# Nanobody variants against PTS family cellobiose porter component IIA

The target is PTS family cellobiose porter component IIA from the Terrabacteria group.

Target sequence: MDGLELVAFQIISSVGTARSCYIEAIQEAKNGNFDTAHSLIKEGEENYVTGHHAHAELIQKEANEENIPFSLILMHAEDQLMSAEAFKIIAEEFIEIHQQLQQ

Starting nanobody, numbered sequentially along the chain: EVQLVESGGGLVQPGGSLRLSCAASGFTGDFKSEAWYRQAPGKGRELVAGILEDWLIAVADSVKGRFTISRDNAKNTLYLQMNSLRPEDTAVYYCAANAYRYTSSKTRNSYWGQGTLVTVSS

Co-folded model of the target and the binder:
Amino acid sequence: MDGLELVAFQIISSVGTARSCYIEAIQEAKNGNFDTAHSLIKEGEENYVTGHHAHAELIQKEANEENIPFSLILMHAEDQLMSAEAFKIIAEEFIEIHQQLQQ
Amino acid sequence: EVQLVESGGGLVQPGGSLRLSCAASGFTGDFKSEAWYRQAPGKGRELVAGILEDWLIAVADSVKGRFTISRDNAKNTLYLQMNSLRPEDTAVYYCAANAYRYTSSKTRNSYWGQGTLVTVSS
Repeated sequence: MDGLELVAFQIISSVGTARSCYIEAIQEAKNGNFDTAHSLIKEGEENYVTGHHAHAELIQKEANEENIPFSLILMHAEDQLMSAEAFKIIAEEFIEIHQQLQQ
Repeated sequence: EVQLVESGGGLVQPGGSLRLSCAASGFTGDFKSEAWYRQAPGKGRELVAGILEDWLIAVADSVKGRFTISRDNAKNTLYLQMNSLRPEDTAVYYCAANAYRYTSSKTRNSYWGQGTLVTVSS
């Protein structure tokens, strides 16, 4: 079983990659590259799931009465998860907007 | 474009040491995260050690106390110092980095090296 630092690293790294994919999808949509934009959304989702699984393992440990120390790095991992979720929604909306603009 | 090139692998006896290097080229910014992964024959790829923004260092429990991750900013090189090597450390070691790009750049957000083989045996 890996320590809290490694789990936090996995969460932050994976969802940070997901968020970057979502932001880049917006950029591809701005250039009319909608197939690429959709591929980036999918890549982002794959990275998000990885981070979410690592986070779910921590939740499982706490539910099993293991002591999970409170720490700023875990709080940072939580805010990165939420940020990535928000950017997915934003990216999907911008893809739709740019598709309509190309009409 | 961004390339990560690993070196330093080889054959070593149990109890020996190796230092892996990952030289990065073709980029103009800082990586958000850098890490070493390994994949033993017939197994999945596992995270060994990572650095996030130069302030969070994480090391897997299986190698804690034996492996040290570090970065030389002047050389743009990530290191993995592996001491007290055991046969179960035998694997292909991969360097990975994430850039977290927010601009209109078409550069990929995550990069992987080709791997360097470490064999620990008599």

All structures and binding effects described here are predicted by computation, not measured.

## CDR2 and CDR3 near target Phe9 and Glu43

The first candidate carries Gly50Ile, and its predicted affinity goes down. In the starting binder, Gly50 of CDR2 only grazes target Phe9. The variant cannot be placed reliably on the target, so crowding by the branched side chain is only an inference. The starting design remains the running best.

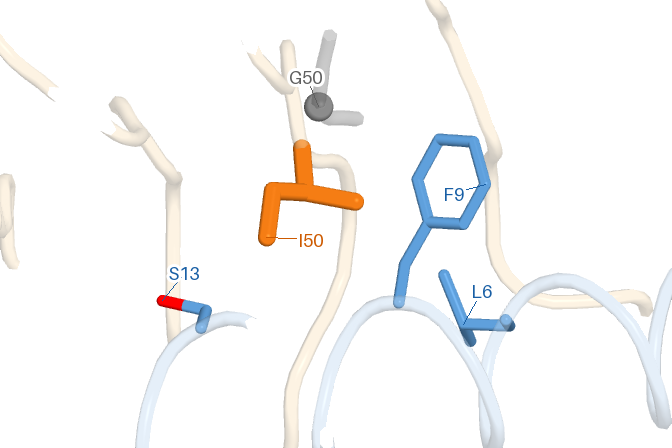
Gly50Ile is shown near target Leu6, Phe9 and Ser13, with the old side chain gray, the new one orange and target residues blue. In every panel, a dashed line is a polar contact in that particular model; some don't hold up in repeat predictions, and the text doesn't count them.

Under Leu56Phe, predicted binding is better. Leu56 in CDR2 rests against target Glu5, Phe9 and Ile73, while the new ring lies against Glu5 and Ile73. Since it gains no partner, the benefit may come from a broader nonpolar face fitting the same patch. The edit is carried forward.

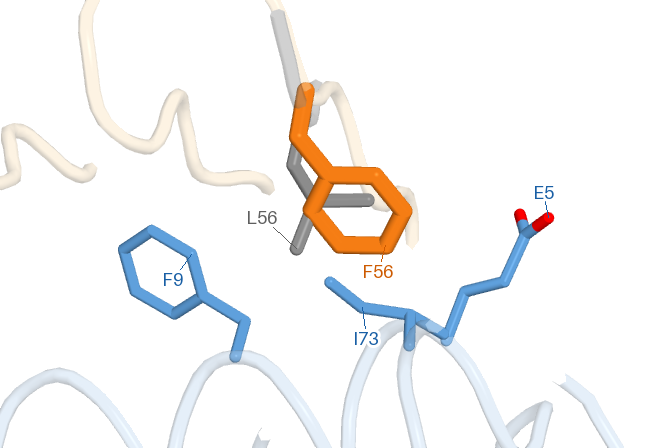
Leu56Phe is shown with target Glu5, Phe9 and Ile73.

The binder is next changed by Arg108Lys, with no net effect on modelled binding. Arg108 in CDR3 forms a salt bridge with target Glu43, whereas lysine keeps the charge but finds no lasting partner. Elsewhere, binder Trp55 gains contact with target Ile73. The edit is not kept.

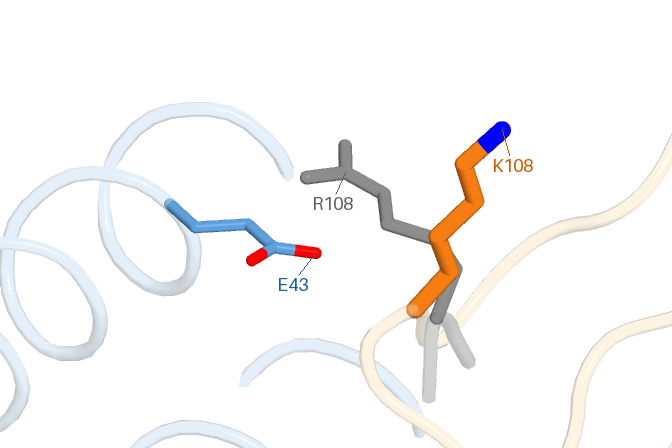
Arg108Lys is shown with target Glu43.

Computed against the running best, Phe56Lys is strongly negative for binding. It removes the ring that covers target Glu5 and Ile73, and no dependable bound arrangement emerges. Although lysine could in principle pair with Glu5, the site appears to depend more on nonpolar packing. Phe56 stays.

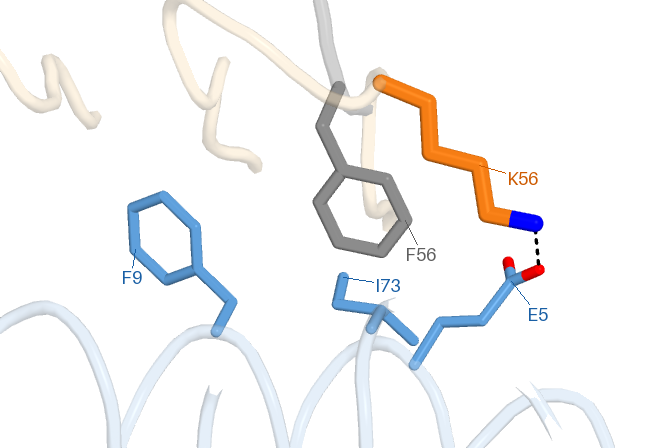
Phe56Lys is shown with target Glu5, Phe9 and Ile73.

With Arg108Gln, predicted affinity is flat. The neutral amide gives up the salt bridge to target Glu43, and binder Leu47 loses contact with target Gln10. Together with the lysine result, this suggests that a bridge from position 108 contributes little. The running best is unchanged.

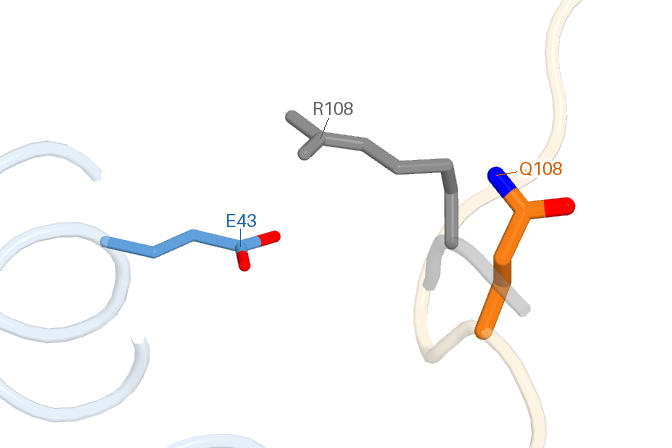
Arg108Gln is shown with target Glu43.

## CDR1 and CDR2 along the target's first helix

Under Ser33Tyr, predicted binding is essentially unaffected. Ser33 in CDR1 lies against target Phe9. Tyrosine keeps that contact, presses on target Ser13, and hydrogen-bonds to the Ser13 backbone and to Thr17. Binder Ala58 also reaches target Phe9, and binder Tyr100 bonds to target Arg19, but binder Asn98 loses its bond to Thr17. The changes may offset one another, and the edit is set aside.

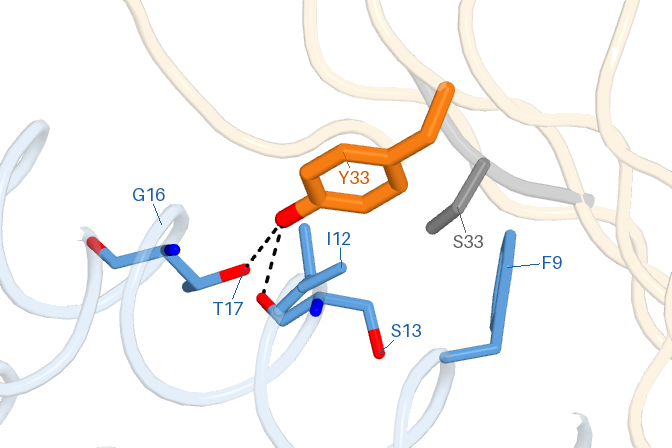
Ser33Tyr is shown with target Phe9, Ile12, Ser13, Gly16 and Thr17.

Changing the binder by Ala58Ile brings a large impairment in modelled binding. The methyl group of Ala58 in CDR2 sits against target Glu5 and Leu6. The isoleucine variant has no trustworthy placement, plausibly because this close approach to the helix leaves no room for a larger group. Ala58 is retained.

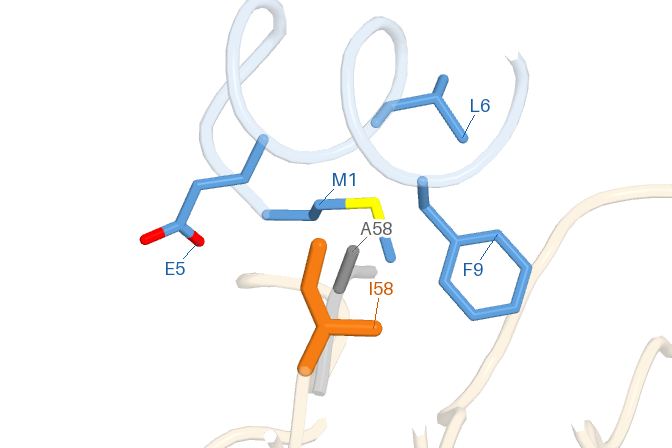
Ala58Ile is shown with target Met1, Glu5, Leu6 and Phe9.

Relative to the running best, the computed effect of Lys32Ile is positive for binding. Lys32 in CDR1 has no persistent target contact, while isoleucine lightly brushes target Ser13, Gly16, Thr17 and Ser20. The binder shifts, bringing its Leu52 onto target Ser13 and its Trp55 onto target Ile73 and His76. Binder Asn98 loses its bond to target Thr17, and binder Tyr102 leaves target Ile23. The gain may owe as much to this repositioning as to direct contact. The edit joins Leu56Phe in the running best.

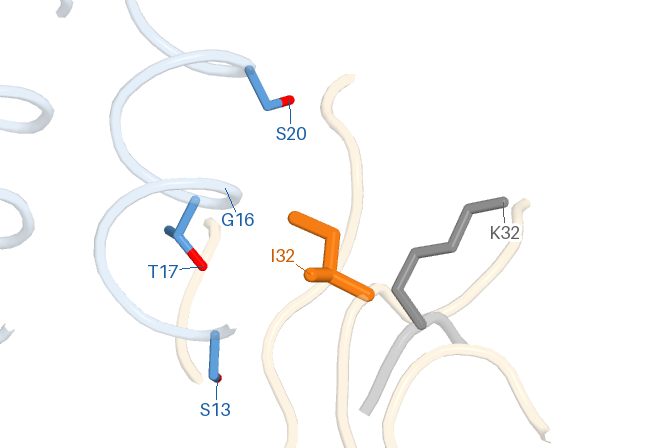
Lys32Ile is shown with target Ser13, Gly16, Thr17 and Ser20.

With Ile57Ala, predicted affinity goes up. Ile57 in CDR2 holds no stable contact with the target, and alanine only skims target Glu5. Packing against target Ser13 passes from binder Leu52 to binder Ser33. These small differences do not clearly explain the improvement. The edit is carried forward.

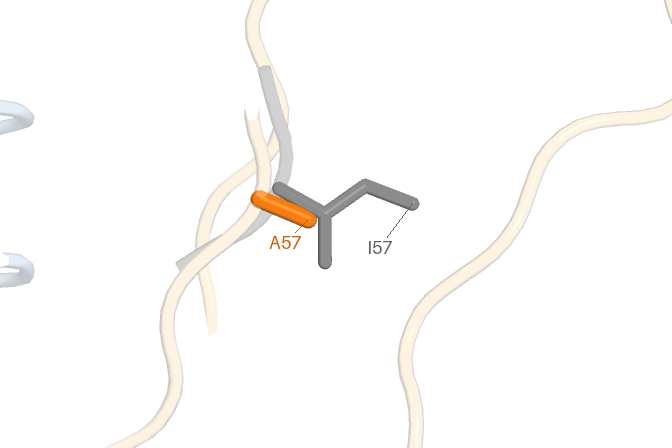
Ile57Ala is shown with no target residue close enough to be drawn.

Under Val59Ala, modelled binding is about the same. Either side chain at this CDR2 position makes only glancing contact with target Leu6, so valine's extra bulk seems to add little to the interface. The running best keeps Val59.

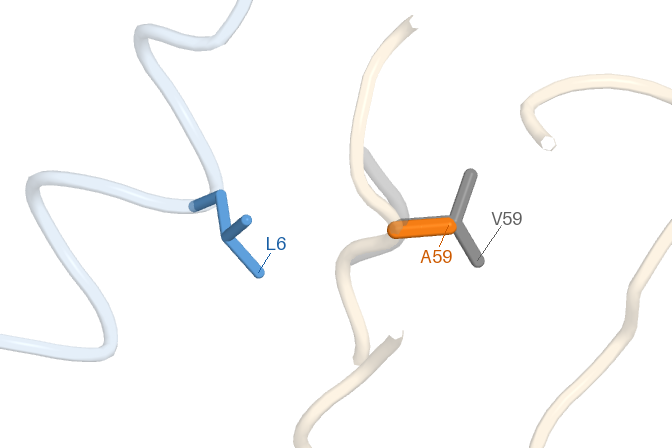
Val59Ala is shown with target Leu6.

## CDR3 between target Ser13 and Asn47

The binder is changed by Arg101Lys, and predicted binding is enhanced. Both residues form a backbone hydrogen bond to target Ser20, lie against Glu24 and Leu40, and make a salt bridge with Glu43. Lysine, however, rests on target Cys21, where arginine rests on Ser20. Its slimmer tip may fit this space better while preserving the charge pair. This candidate becomes the running best.

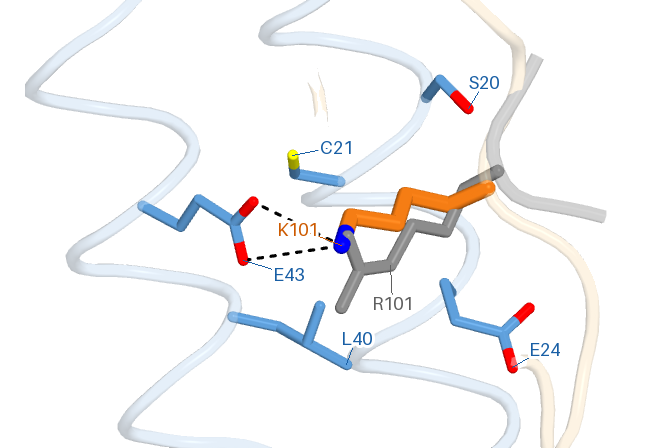
Arg101Lys is shown with target Ser20, Cys21, Glu24, Leu40 and Glu43.

Computed against that design, Asn98Arg is flat for binding. Asn98 hydrogen-bonds to target Ser13 and Thr17. Arginine preserves these bonds, adds another to target Asn47, and lies along Ser13 and Ser14. The cost of immobilizing a long, charged side chain may cancel the added contacts. Asn98 stays.

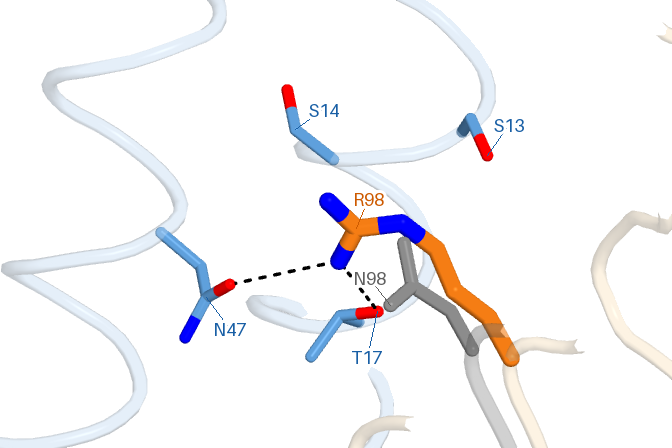
Asn98Arg is shown with target Ser13, Ser14, Thr17 and Asn47.

With Tyr102Arg, predicted affinity stays level. Tyr102 scarcely meets target Glu24. Arginine forms a backbone hydrogen bond to Glu24, packs against it and target Leu40, bonds to Ser39 and forms a salt bridge with Glu43. Binder Asn98 gains packing with target Thr17, while binder Arg108 contacts target Glu43 and pairs with Glu46. However, binder Lys101 loses its hold on target Ser20, Cys21 and Leu40, suggesting that the neighboring residues compete for one surface. The edit is not adopted.

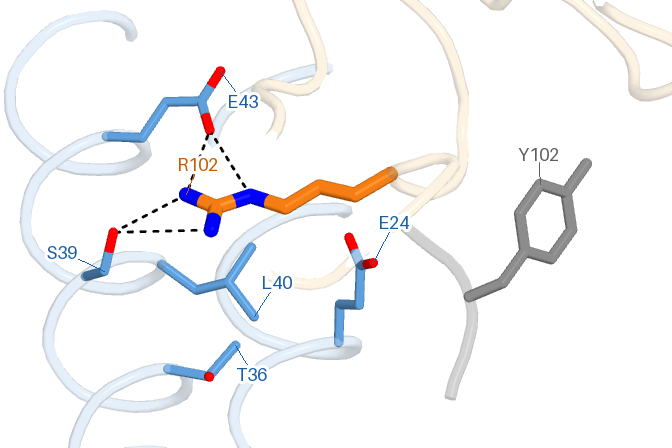
Tyr102Arg is shown with target Glu24, Thr36, Ser39, Leu40 and Glu43, with the old binder laid onto the new pose.

## CDR2 and CDR3 near target Ile73, Phe9 and Thr17

Under Phe56His, predicted binding is worse. In the running best, Phe56 now contacts target Phe9 as well as Glu5 and Ile73. Histidine keeps the latter contacts and hydrogen-bonds to the Glu5 backbone, but loses Phe9. The new bond apparently does not compensate for a smaller, more polar ring. Phe56 is retained.

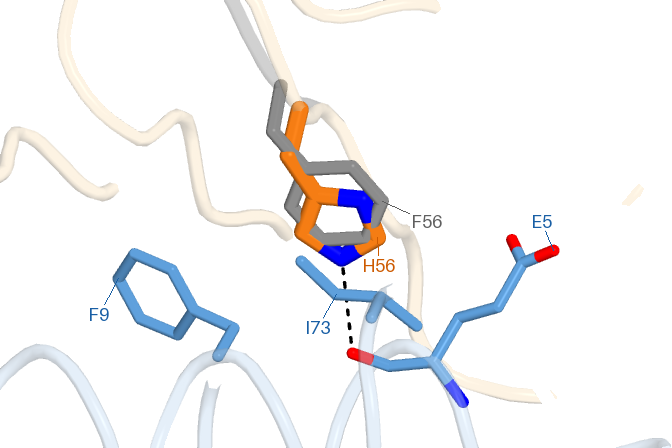
Phe56His is shown with target Glu5, Phe9 and Ile73.

Changing the binder by Ile51Phe has no net effect on computed binding. This CDR2 residue makes only marginal contact with target Phe9 before and after the edit, so the ring seems poorly placed to extend the interface. Ile51 stays.

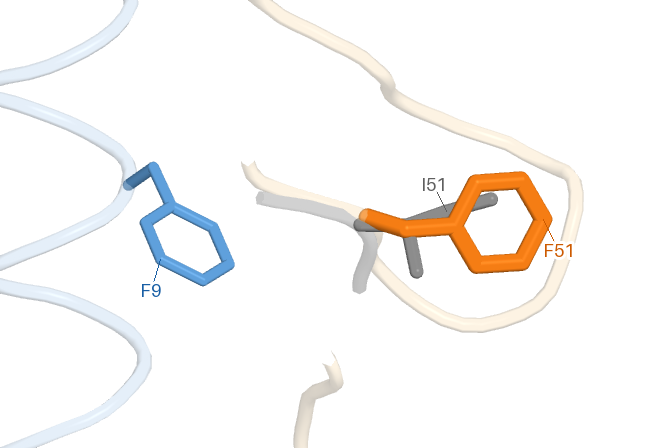
Ile51Phe is shown with target Phe9.

Compared with the running best, Asn98Pro is strongly negative for predicted binding. Asparagine's hydrogen bonds to target Ser13 and Thr17 give way to a backbone bond to Thr17, and the binder shifts. Its Ile32 leaves target Thr17, and its Lys101 loses target Ser20 and Cys21. New contacts from binder Tyr100 to target Ser20, and from binder Tyr102 to target Ile23 and Glu24, do not compensate. Proline lacks a polar side chain and restricts the backbone, which may misalign CDR3. The edit is dropped.

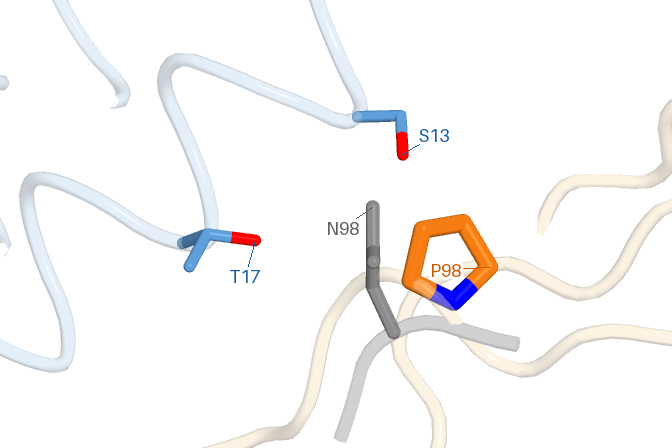
Asn98Pro is shown with target Ser13 and Thr17.

With Asn109Ser, predicted affinity is flat. Asn109 in CDR3 sits against target Thr17 and Asn47 and hydrogen-bonds to Glu43. Serine keeps only the hydrogen bond, and binder Lys101 loses contact with target Leu40. The lost packing appears dispensable, but the running best keeps Asn109.

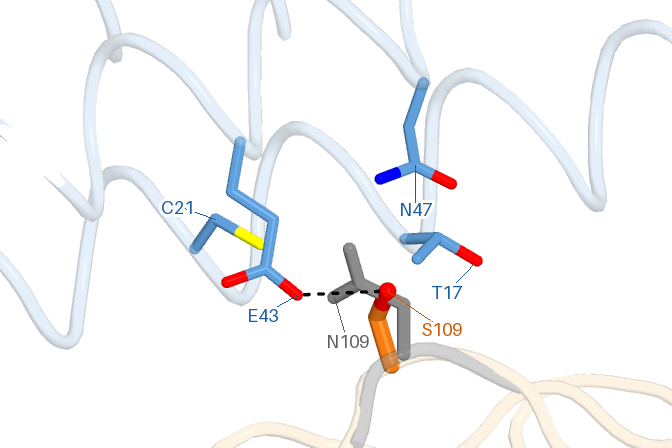
Asn109Ser is shown with target Thr17, Cys21, Glu43 and Asn47.

Under Phe56Gln, modelled binding is far worse. Where phenylalanine covers target Glu5, Phe9 and Ile73, glutamine makes no sustained contact. A flexible polar side chain seems unable to supply the packing that leucine and, in part, histidine provide here, which also fits the lysine result. The edit is not kept.

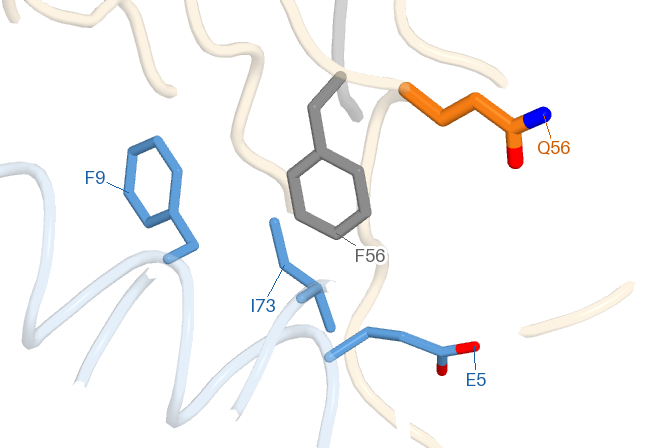
Phe56Gln is shown with target Glu5, Phe9 and Ile73.

## The whole interface

The best design overall carries Lys32Ile/Leu56Phe/Ile57Ala/Arg101Lys. It is predicted to bind far better than the start, and its interface is modelled with confidence.

Final sequence: EVQLVESGGGLVQPGGSLRLSCAASGFTGDFISEAWYRQAPGKGRELVAGILEDWFAAVADSVKGRFTISRDNAKNTLYLQMNSLRPEDTAVYYCAANAYKYTSSKTRNSYWGQGTLVTVSS

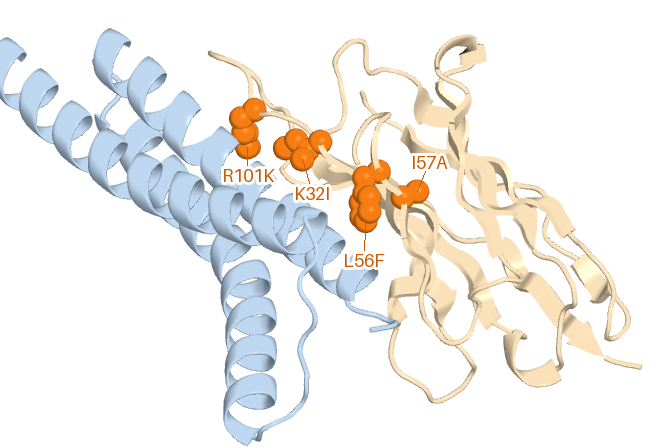
The final complex is shown with the target pale blue, the binder pale orange and the side chains that differ from the start as orange spheres.

The predictions favor a largely nonpolar binder surface around target Phe9, formed by Ser33, Ala35, Leu47, Leu52 and Phe56, with binder Trp55 extending it to target Ile73 and His76. Binder position 56 does best with a hydrophobic aromatic ring: leucine and histidine rank lower, and lysine and glutamine far lower. Nearby positions 50, 57 and 58 favor small residues, with glycine or alanine outranking isoleucine. At position 32, isoleucine is preferred to lysine.

In CDR3, the predictions favor well-placed polar groups. Binder position 98 suits a side chain that hydrogen-bonds to target Ser13 and Thr17, as asparagine and arginine both do. Position 101 favors lysine, which combines packing with a salt bridge to target Glu43. Binder Thr103 and Ser104 bond to target Glu24, and framework Lys64 pairs with target Asp2, although no edit tests their importance.

The changes predicted to be worth avoiding are added bulk at binder positions 50 and 58, polar or charged residues at 56, and proline at 98. Extra contacts from larger residues at 33, 98 and 102 bring no computed gain, so a new contact is best judged alongside whatever it may cost or displace.